# Designing a minibinder for a CHY-type domain-containing protein

The target is a CHY-type domain-containing protein from Debaryomycetaceae.

Target sequence: MTKSEFQIQKISPNISLIGQLVDNHTRCTHYHTKLDIIAIKFKCCNNYYPCFKCHQESTNHEPDRFDKNDNTTKAVLCGNCVNELTVTEYLNCGYTCTYCGGQFNPGCSLHYEIYFNN

Starting binder: NAAAMMALRRYIFEQSLRRFRRLGSLSRRAVRRVIRRMKRIAIRKFGRQFSRAEIEDQTDAAAVLAKRRWREENQ

The two are predicted to dock like this:
């Protein structure tokens, strides 16, 4: 990429990914290790972002989050296979995508309070 | 370790919230200035325990939570 700017990738008719993306697997300029392959849906705008910093930089509104006990709303996107997980599916998956077996970054748990409402 | 990381987050959260409260209203520029200062303070205080990258990431996170708390207080 010649210049770091936020991008919009339309994954499917109902799934948009927004952020300072550096690849096609949800990695961004803020978090781009091998294991950084998730994006989070924010309740306020119903779009996926690789991280809270990408949301902050690409929007002019405050973030709102889905409940950590939500077992019905698809809110986590696997960047490896592009399947969606609910909040509870993601929180209970043991850092492994239930669809493709891709490994998620356990360090993301340090930011759960930002992403999910208690 | 997890206890030290929690101490770092608690410290930054409390200090950020205190600074936001003194400002009385939060512009994007003022928030960025507070975050920048908190990063310097946290690196000085916790730099022997964590890398700079870890401290800056946790400071960004703790400041988001402190801003959220401030907004809840001012609704």
């Amino acid at each position: 990429m010649t210049k770091s700017e936020f991008q919009i990738q339309k994954i499917s008719p109902n799934i948009s990914l927004i952020g300072q993306l550096v690849d096609n697997h949800t990695r961004c300029t803020h978090y781009h290790t091998k294991l950084d392959i998730i994006a989070i849906k924010f309740k306020c705008c119903n779009n996926y972002y690789p991280c809270f910093k990408c949301h902050q930089e690409s929007t002019n509104h405050e973030p709102d989050r889905f409940d950590k006990n939500d077992n019905t709303t698809k809110a986590v996107l696997c960047g490896n296979c592009v399947n969606e997980l609910t909040v509870t599916e993601y929180l209970n998956c043991g850092y492994t995508c239930t669809y493709c077996g891709g490994q998620f970054n356990p360090g993301c748990s340090l930011h759960y309070e930002i992403y999910f409402n208690n | 370790n997890a206890a030290a990381m929690m101490a770092l987050r608690r410290y930054i959260f409390e200090q950020s919230l205190r600074r936001f409260r003194r400002l009385g209203s939060l512009s994007r520029r003022a928030v960025r200035r507070v975050i920048r200062r908190m990063k310097r303070i946290a690196i000085r205080k916790f730099g022997r325990q964590f890398s700079r990258a870890e401290i800056e990431d946790q400071t960004d996170a703790a400041a988001v939570l402190a801003k959220r708390r401030w907004r809840e207080e001012n609704q």

All structures and binding outcomes here are computed predictions, not measurements.

## Around the target's Leu110 and Lys53

Step 1 makes R9L in the binder's first helix, where Arg9 hydrogen-bonds to the backbone of target Leu110. The substitution is predicted to weaken affinity, and no reliable pose emerges. Leucine's side chain cannot donate a hydrogen bond, which probably explains the loss.

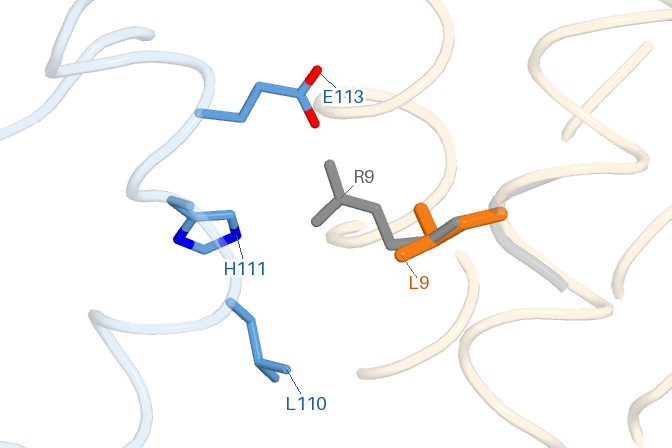
R9L near target Leu110, His111 and Glu113, with the variant overlaid on the earlier pose, the old side chain gray, the new one orange and target residues blue. In every panel, a dashed line is a polar contact in that particular model; the discussion ignores those that don't recur across predictions.

Step 2 tries D60G in helix 3. Asp60 rests against target Phe52 and Lys53, forming a salt bridge with the lysine. This is a large loss for predicted binding, with the binder's placement uncertain. Glycine removes the charge and may also loosen the helix.

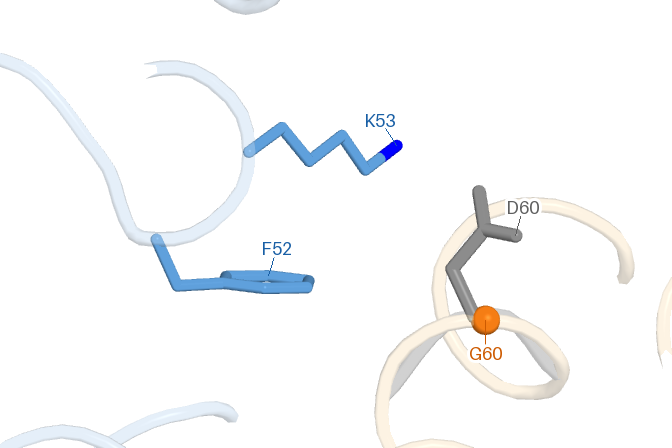
D60G overlaid on the earlier pose, beside target Phe52 and Lys53.

Step 3 combines D57Y and R71A. Asp57 hydrogen-bonds to target Tyr31 and His111, leans on Tyr31 and pairs with Lys53, while Arg71 lies against target Glu62 in a salt bridge. The model ranks the variant far below the parent sequence and cannot place it confidently. Both substitutions remove a charged partner, so either could be responsible.

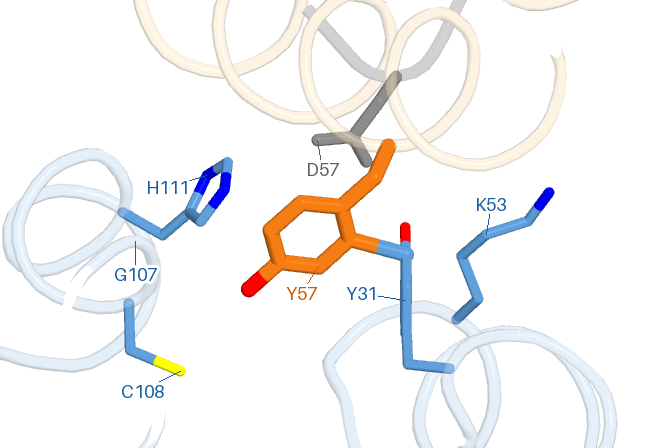
D57Y with target Tyr31, Lys53 and His111.

Step 4 pairs D57Y with A61L, replacing an alanine that only grazes target Phe52, His111 and Ile114. Predicted affinity falls sharply, again without a dependable pose. The repeat casts suspicion on losing Asp57, though leucine might also crowd the interface.

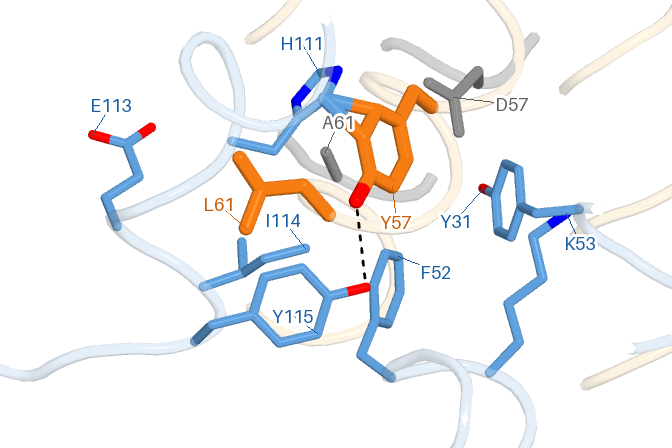
D57Y and A61L with target Tyr31, Phe52, Lys53, His111 and Ile114.

## The target's Thr59–Arg65 loop and nearby helices

Step 5 makes R28I and R71K. Arg28, in helix 2, brushes target Gln56 and Thr59; Arg71 pairs with target Glu62. Together they are a loss for modelled binding, and the pose is unresolved. Isoleucine lacks polar groups and lysine is shorter than arginine, but their effects cannot be separated.

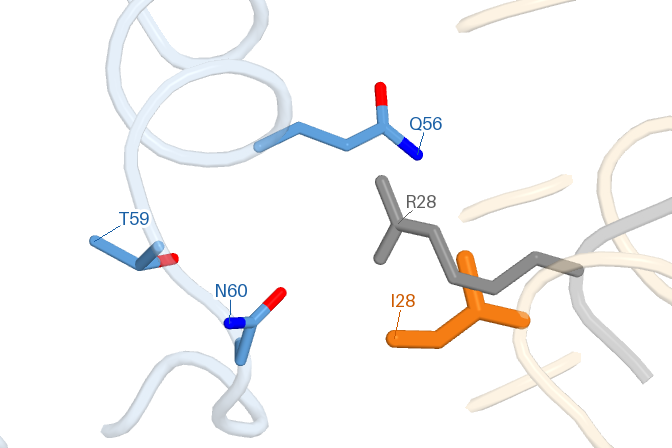
R28I with target Gln56, Thr59 and Asn60.

Step 6 tries R28H, at that same lightly touching position, with R68W. Arg68 hydrogen-bonds to the backbone of target Glu113 and presses against the like-charged target Arg65. The prediction is a regression from the parent sequence, with no trustworthy pose. Histidine may reach too little, or tryptophan may fit poorly.

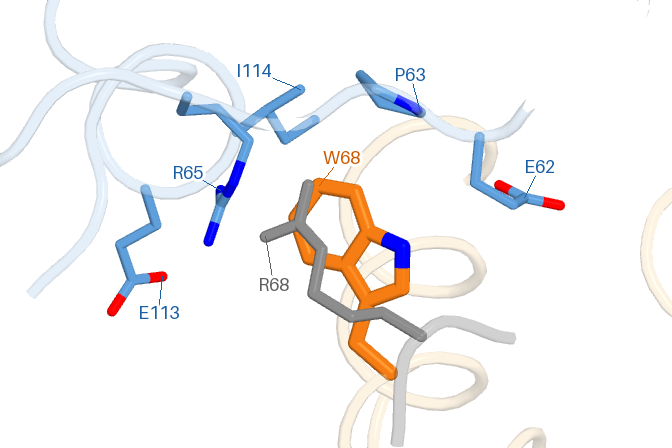
R68W with target Glu62, Pro63, Arg65, Glu113 and Ile114.

Step 7 makes D60W, replacing the aspartate beside target Phe52 and Lys53. Affinity is predicted to weaken greatly, and the binder finds no convincing position. Since tiny glycine and bulky tryptophan both fare badly, the missing negative charge is the likeliest common cause.

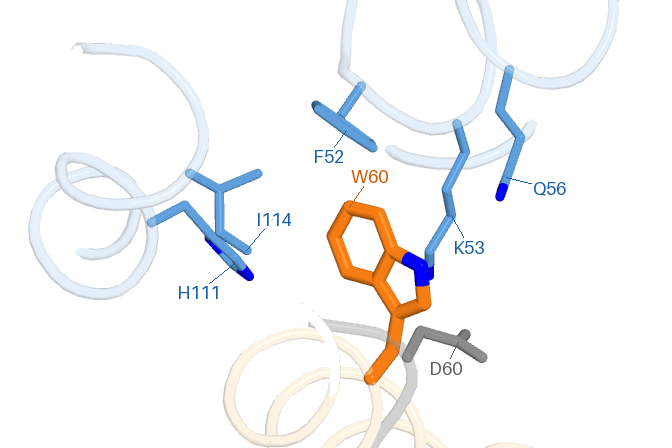
D60W with target Phe52, Lys53, Gln56, His111 and Ile114.

Step 8 combines L65I and R68Y. Leu65 sits on target Glu113 and Ile114, and Arg68 lies against target Arg65 while bonding to the Glu113 backbone. The pair is a gain for predicted binding and enters the parent sequence. Ile65 keeps leucine's contacts. Tyr68 nestles against target Pro63, Arg65 and Ile114 and hydrogen-bonds to the Ile114 backbone. Relieving charge repulsion while adding ring packing plausibly helps, although neither substitution is tested alone.

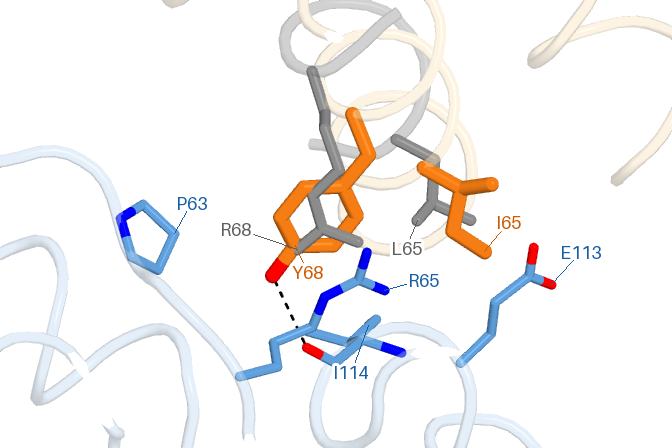
R68Y and L65I with target Pro63, Arg65, Glu113 and Ile114.

Step 9 makes R28Q and A61Q. Arg28 now hydrogen-bonds to the backbone of target Gln56 and Thr59, near the like-charged Lys3, and Ala61 contacts target Ile114. The computed result is about level with the parent sequence, which stays. Gln28 only skims target Asn60, His61 and Glu62. Gln61 packs against target Phe52, His111 and Ile114 and hydrogen-bonds to His111, while binder Asp57 loses its bond to that histidine. Gains and losses may cancel.

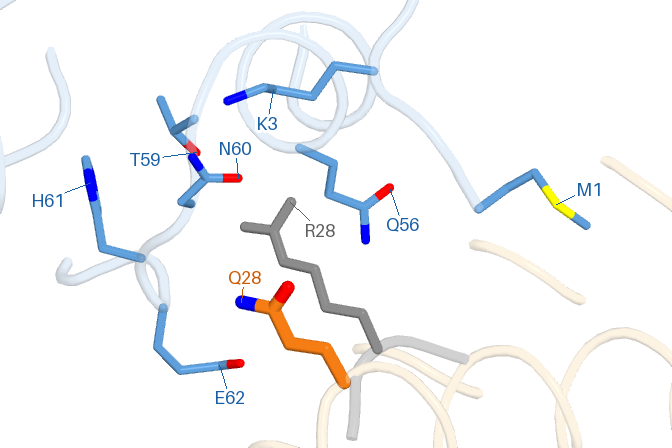
R28Q with target Lys3, Gln56, Thr59, Asn60, His61 and Glu62.

## Helix 2 and its approach to the target

Step 10 tries I35T, at a position with no consistent target contact. Predicted affinity improves, and Thr35 joins the parent sequence. Threonine makes no steady contact either, so the contacts do not explain the gain.

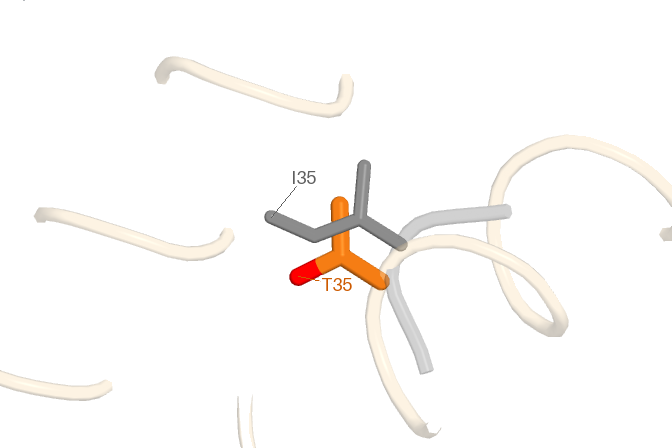
I35T, with no target residue close enough to be drawn.

Step 11 makes R28T. In the current parent sequence, Arg28 hydrogen-bonds to the backbone of target Thr59 and His61 and lies along Asn60. The substitution is a large loss for predicted binding. Thr28 merely grazes target Glu62 and is probably too short to bond to the loop's backbone. Glutamine also gave up such bonds in step 9, but its greater length or the accompanying Gln61 may have compensated.

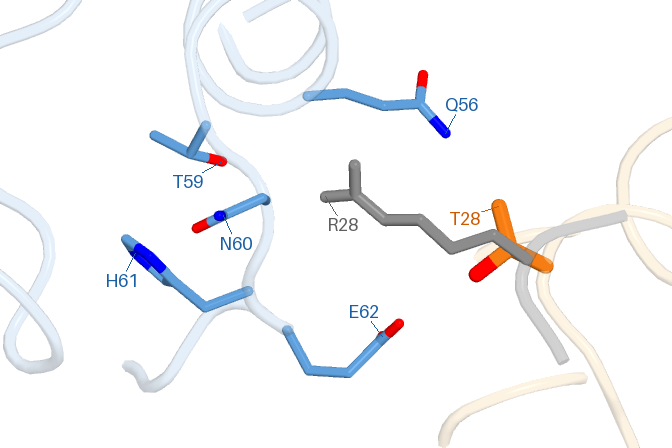
R28T with target Gln56, Thr59, Asn60, His61 and Glu62.

## Helix 3 and the positions around it

Step 12 combines Q58M and D60E. Gln58 lightly touches target Leu110 and His111; Asp60 contacts target Phe52 and Lys53. The model ranks this below the parent sequence. Met58 makes no lasting contact, and Glu60 keeps the salt bridge and Phe52 contact but stops packing against Lys53. Elsewhere, binder Met5 meets target Leu110, and Arg28 loses its bond to target His61. Retaining the charge may explain why the drop is milder than with glycine or tryptophan, though either substitution could cause it.

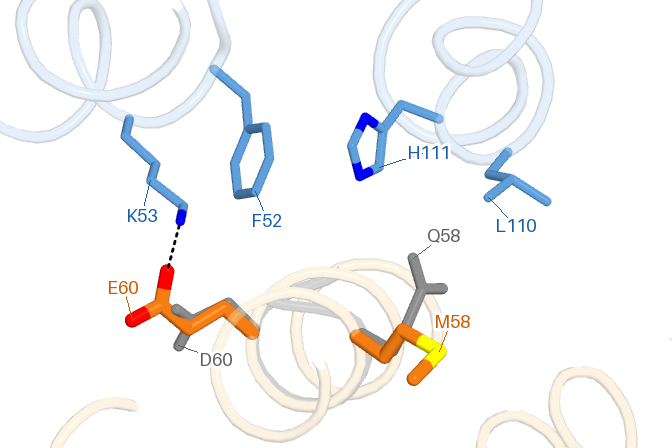
D60E and Q58M with target Phe52, Lys53, Leu110 and His111.

Step 13 makes K67R, where Lys67 forms a salt bridge with target Glu62. Affinity is predicted to improve, and Arg67 is carried forward. It keeps the bridge and also packs against Glu62, probably thanks to its broad, flat guanidinium group. The gain comes despite Arg28 losing its bond to target His61 and Ala61 its packing on target Ile114.

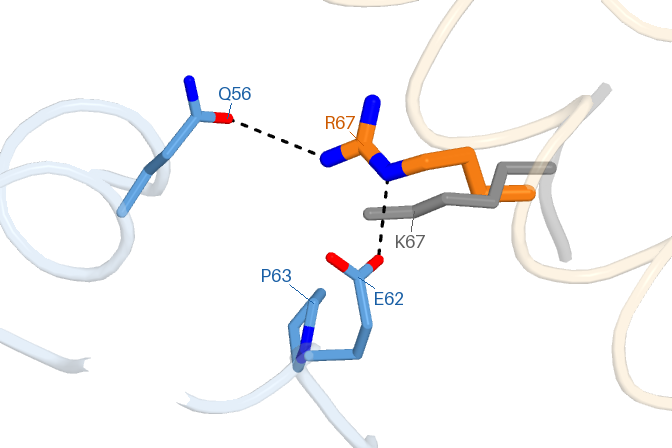
K67R with target Gln56, Glu62 and Pro63.

Step 14 pairs I41R with I65L. Ile41 has no steady target contact, while Ile65 rests on target Glu113 and Ile114. The pair is roughly neutral for predicted binding and is not kept. Arg41 stays clear of the target, and Leu65 makes isoleucine's contacts. Binder Arg71 gains a salt bridge to target Asp64, while Arg28 loses its bond to target Gln56. Position 65 seems to accept either side chain, suggesting that Tyr68 drove the gain in step 8.

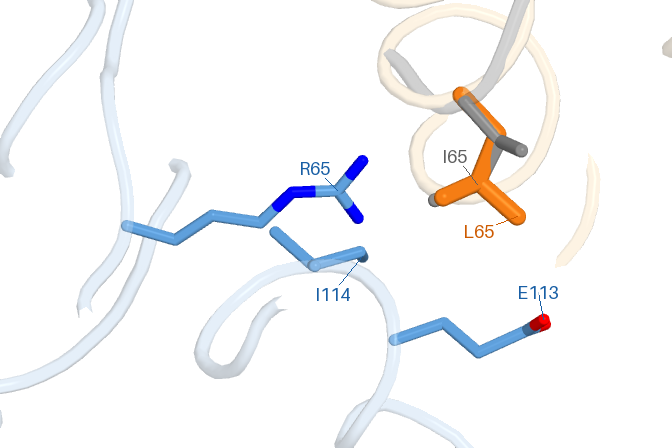
I65L with target Arg65, Glu113 and Ile114.

Step 15 tries R9K and S25G. Arg9 bonds to the backbone of target Leu110, and Ser25, in a loop, has no regular target contact. The prediction shows little change, so the parent sequence stands. Lys9 preserves the bond, Gly25 remains uninvolved, and binder Ala61 regains its packing on target Ile114. Taken with R9L, this suggests that position 9 needs a long hydrogen-bond donor.

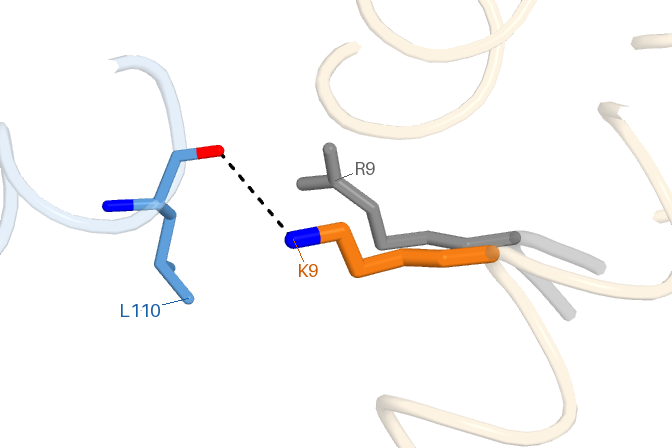
R9K with target Leu110.

Step 16 makes A62G, replacing a helix 3 alanine that has no steady target contact. Predicted affinity drops steeply, and no reliable pose remains. Contacts offer no explanation, but glycine may destabilize the helix carrying most of the interface.

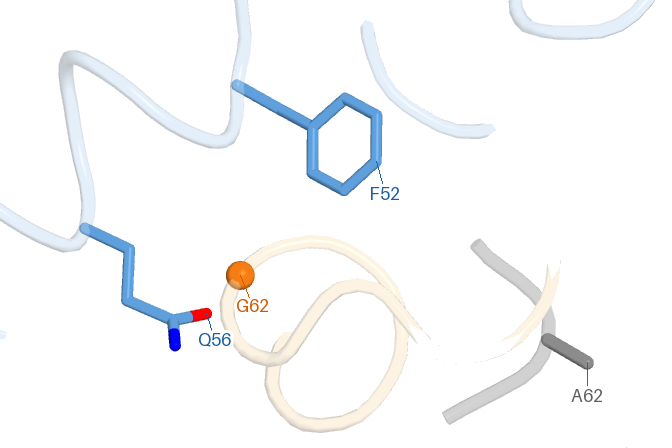
A62G overlaid on the earlier pose, with target Phe52 and Gln56.

## The whole interface

The best design comes from step 13 and carries I35T, L65I, K67R and R68Y. It has a confidently modelled interface and ranks far above the start in predicted binding.

Final binder: NAAAMMALRRYIFEQSLRRFRRLGSLSRRAVRRVTRRMKRIAIRKFGRQFSRAEIEDQTDAAAVIARYRWREENQ

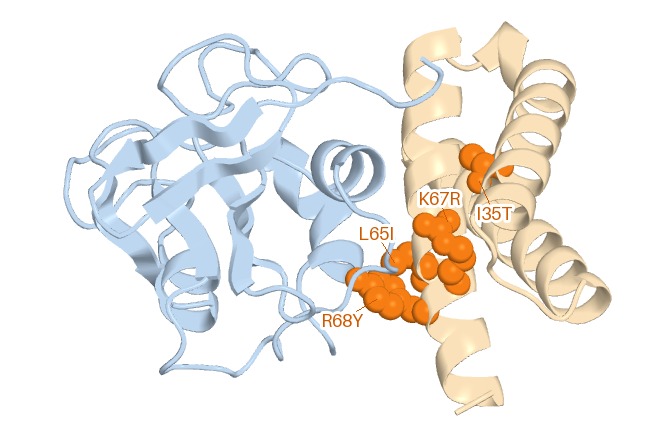
The final complex, with the target pale blue, the binder pale orange and side chains that differ from the start as orange spheres.

The predictions favor a binder whose helix 3 matches the target's charges. Aspartates at binder positions 57 and 60 engage target Lys53, with Asp57 also bonding to target Tyr31 and His111. Arginines at 67 and 71 meet target Glu62. Between these polar ends, Val64 covers target Phe52 and Ile114, and isoleucine or leucine at 65 rests on target Glu113 and Ile114. At 68, tyrosine appears to suit the neighborhood of target Arg65 better than another positive charge.

Outside that helix, the models favor long donors that reach the target's backbone: arginine or lysine at 9, and arginine at 28. They also prefer threonine to isoleucine at 35, for unclear reasons. They argue against losing the acid at 60 and probably at 57, against leucine at 9 or threonine at 28, and against glycine within helix 3.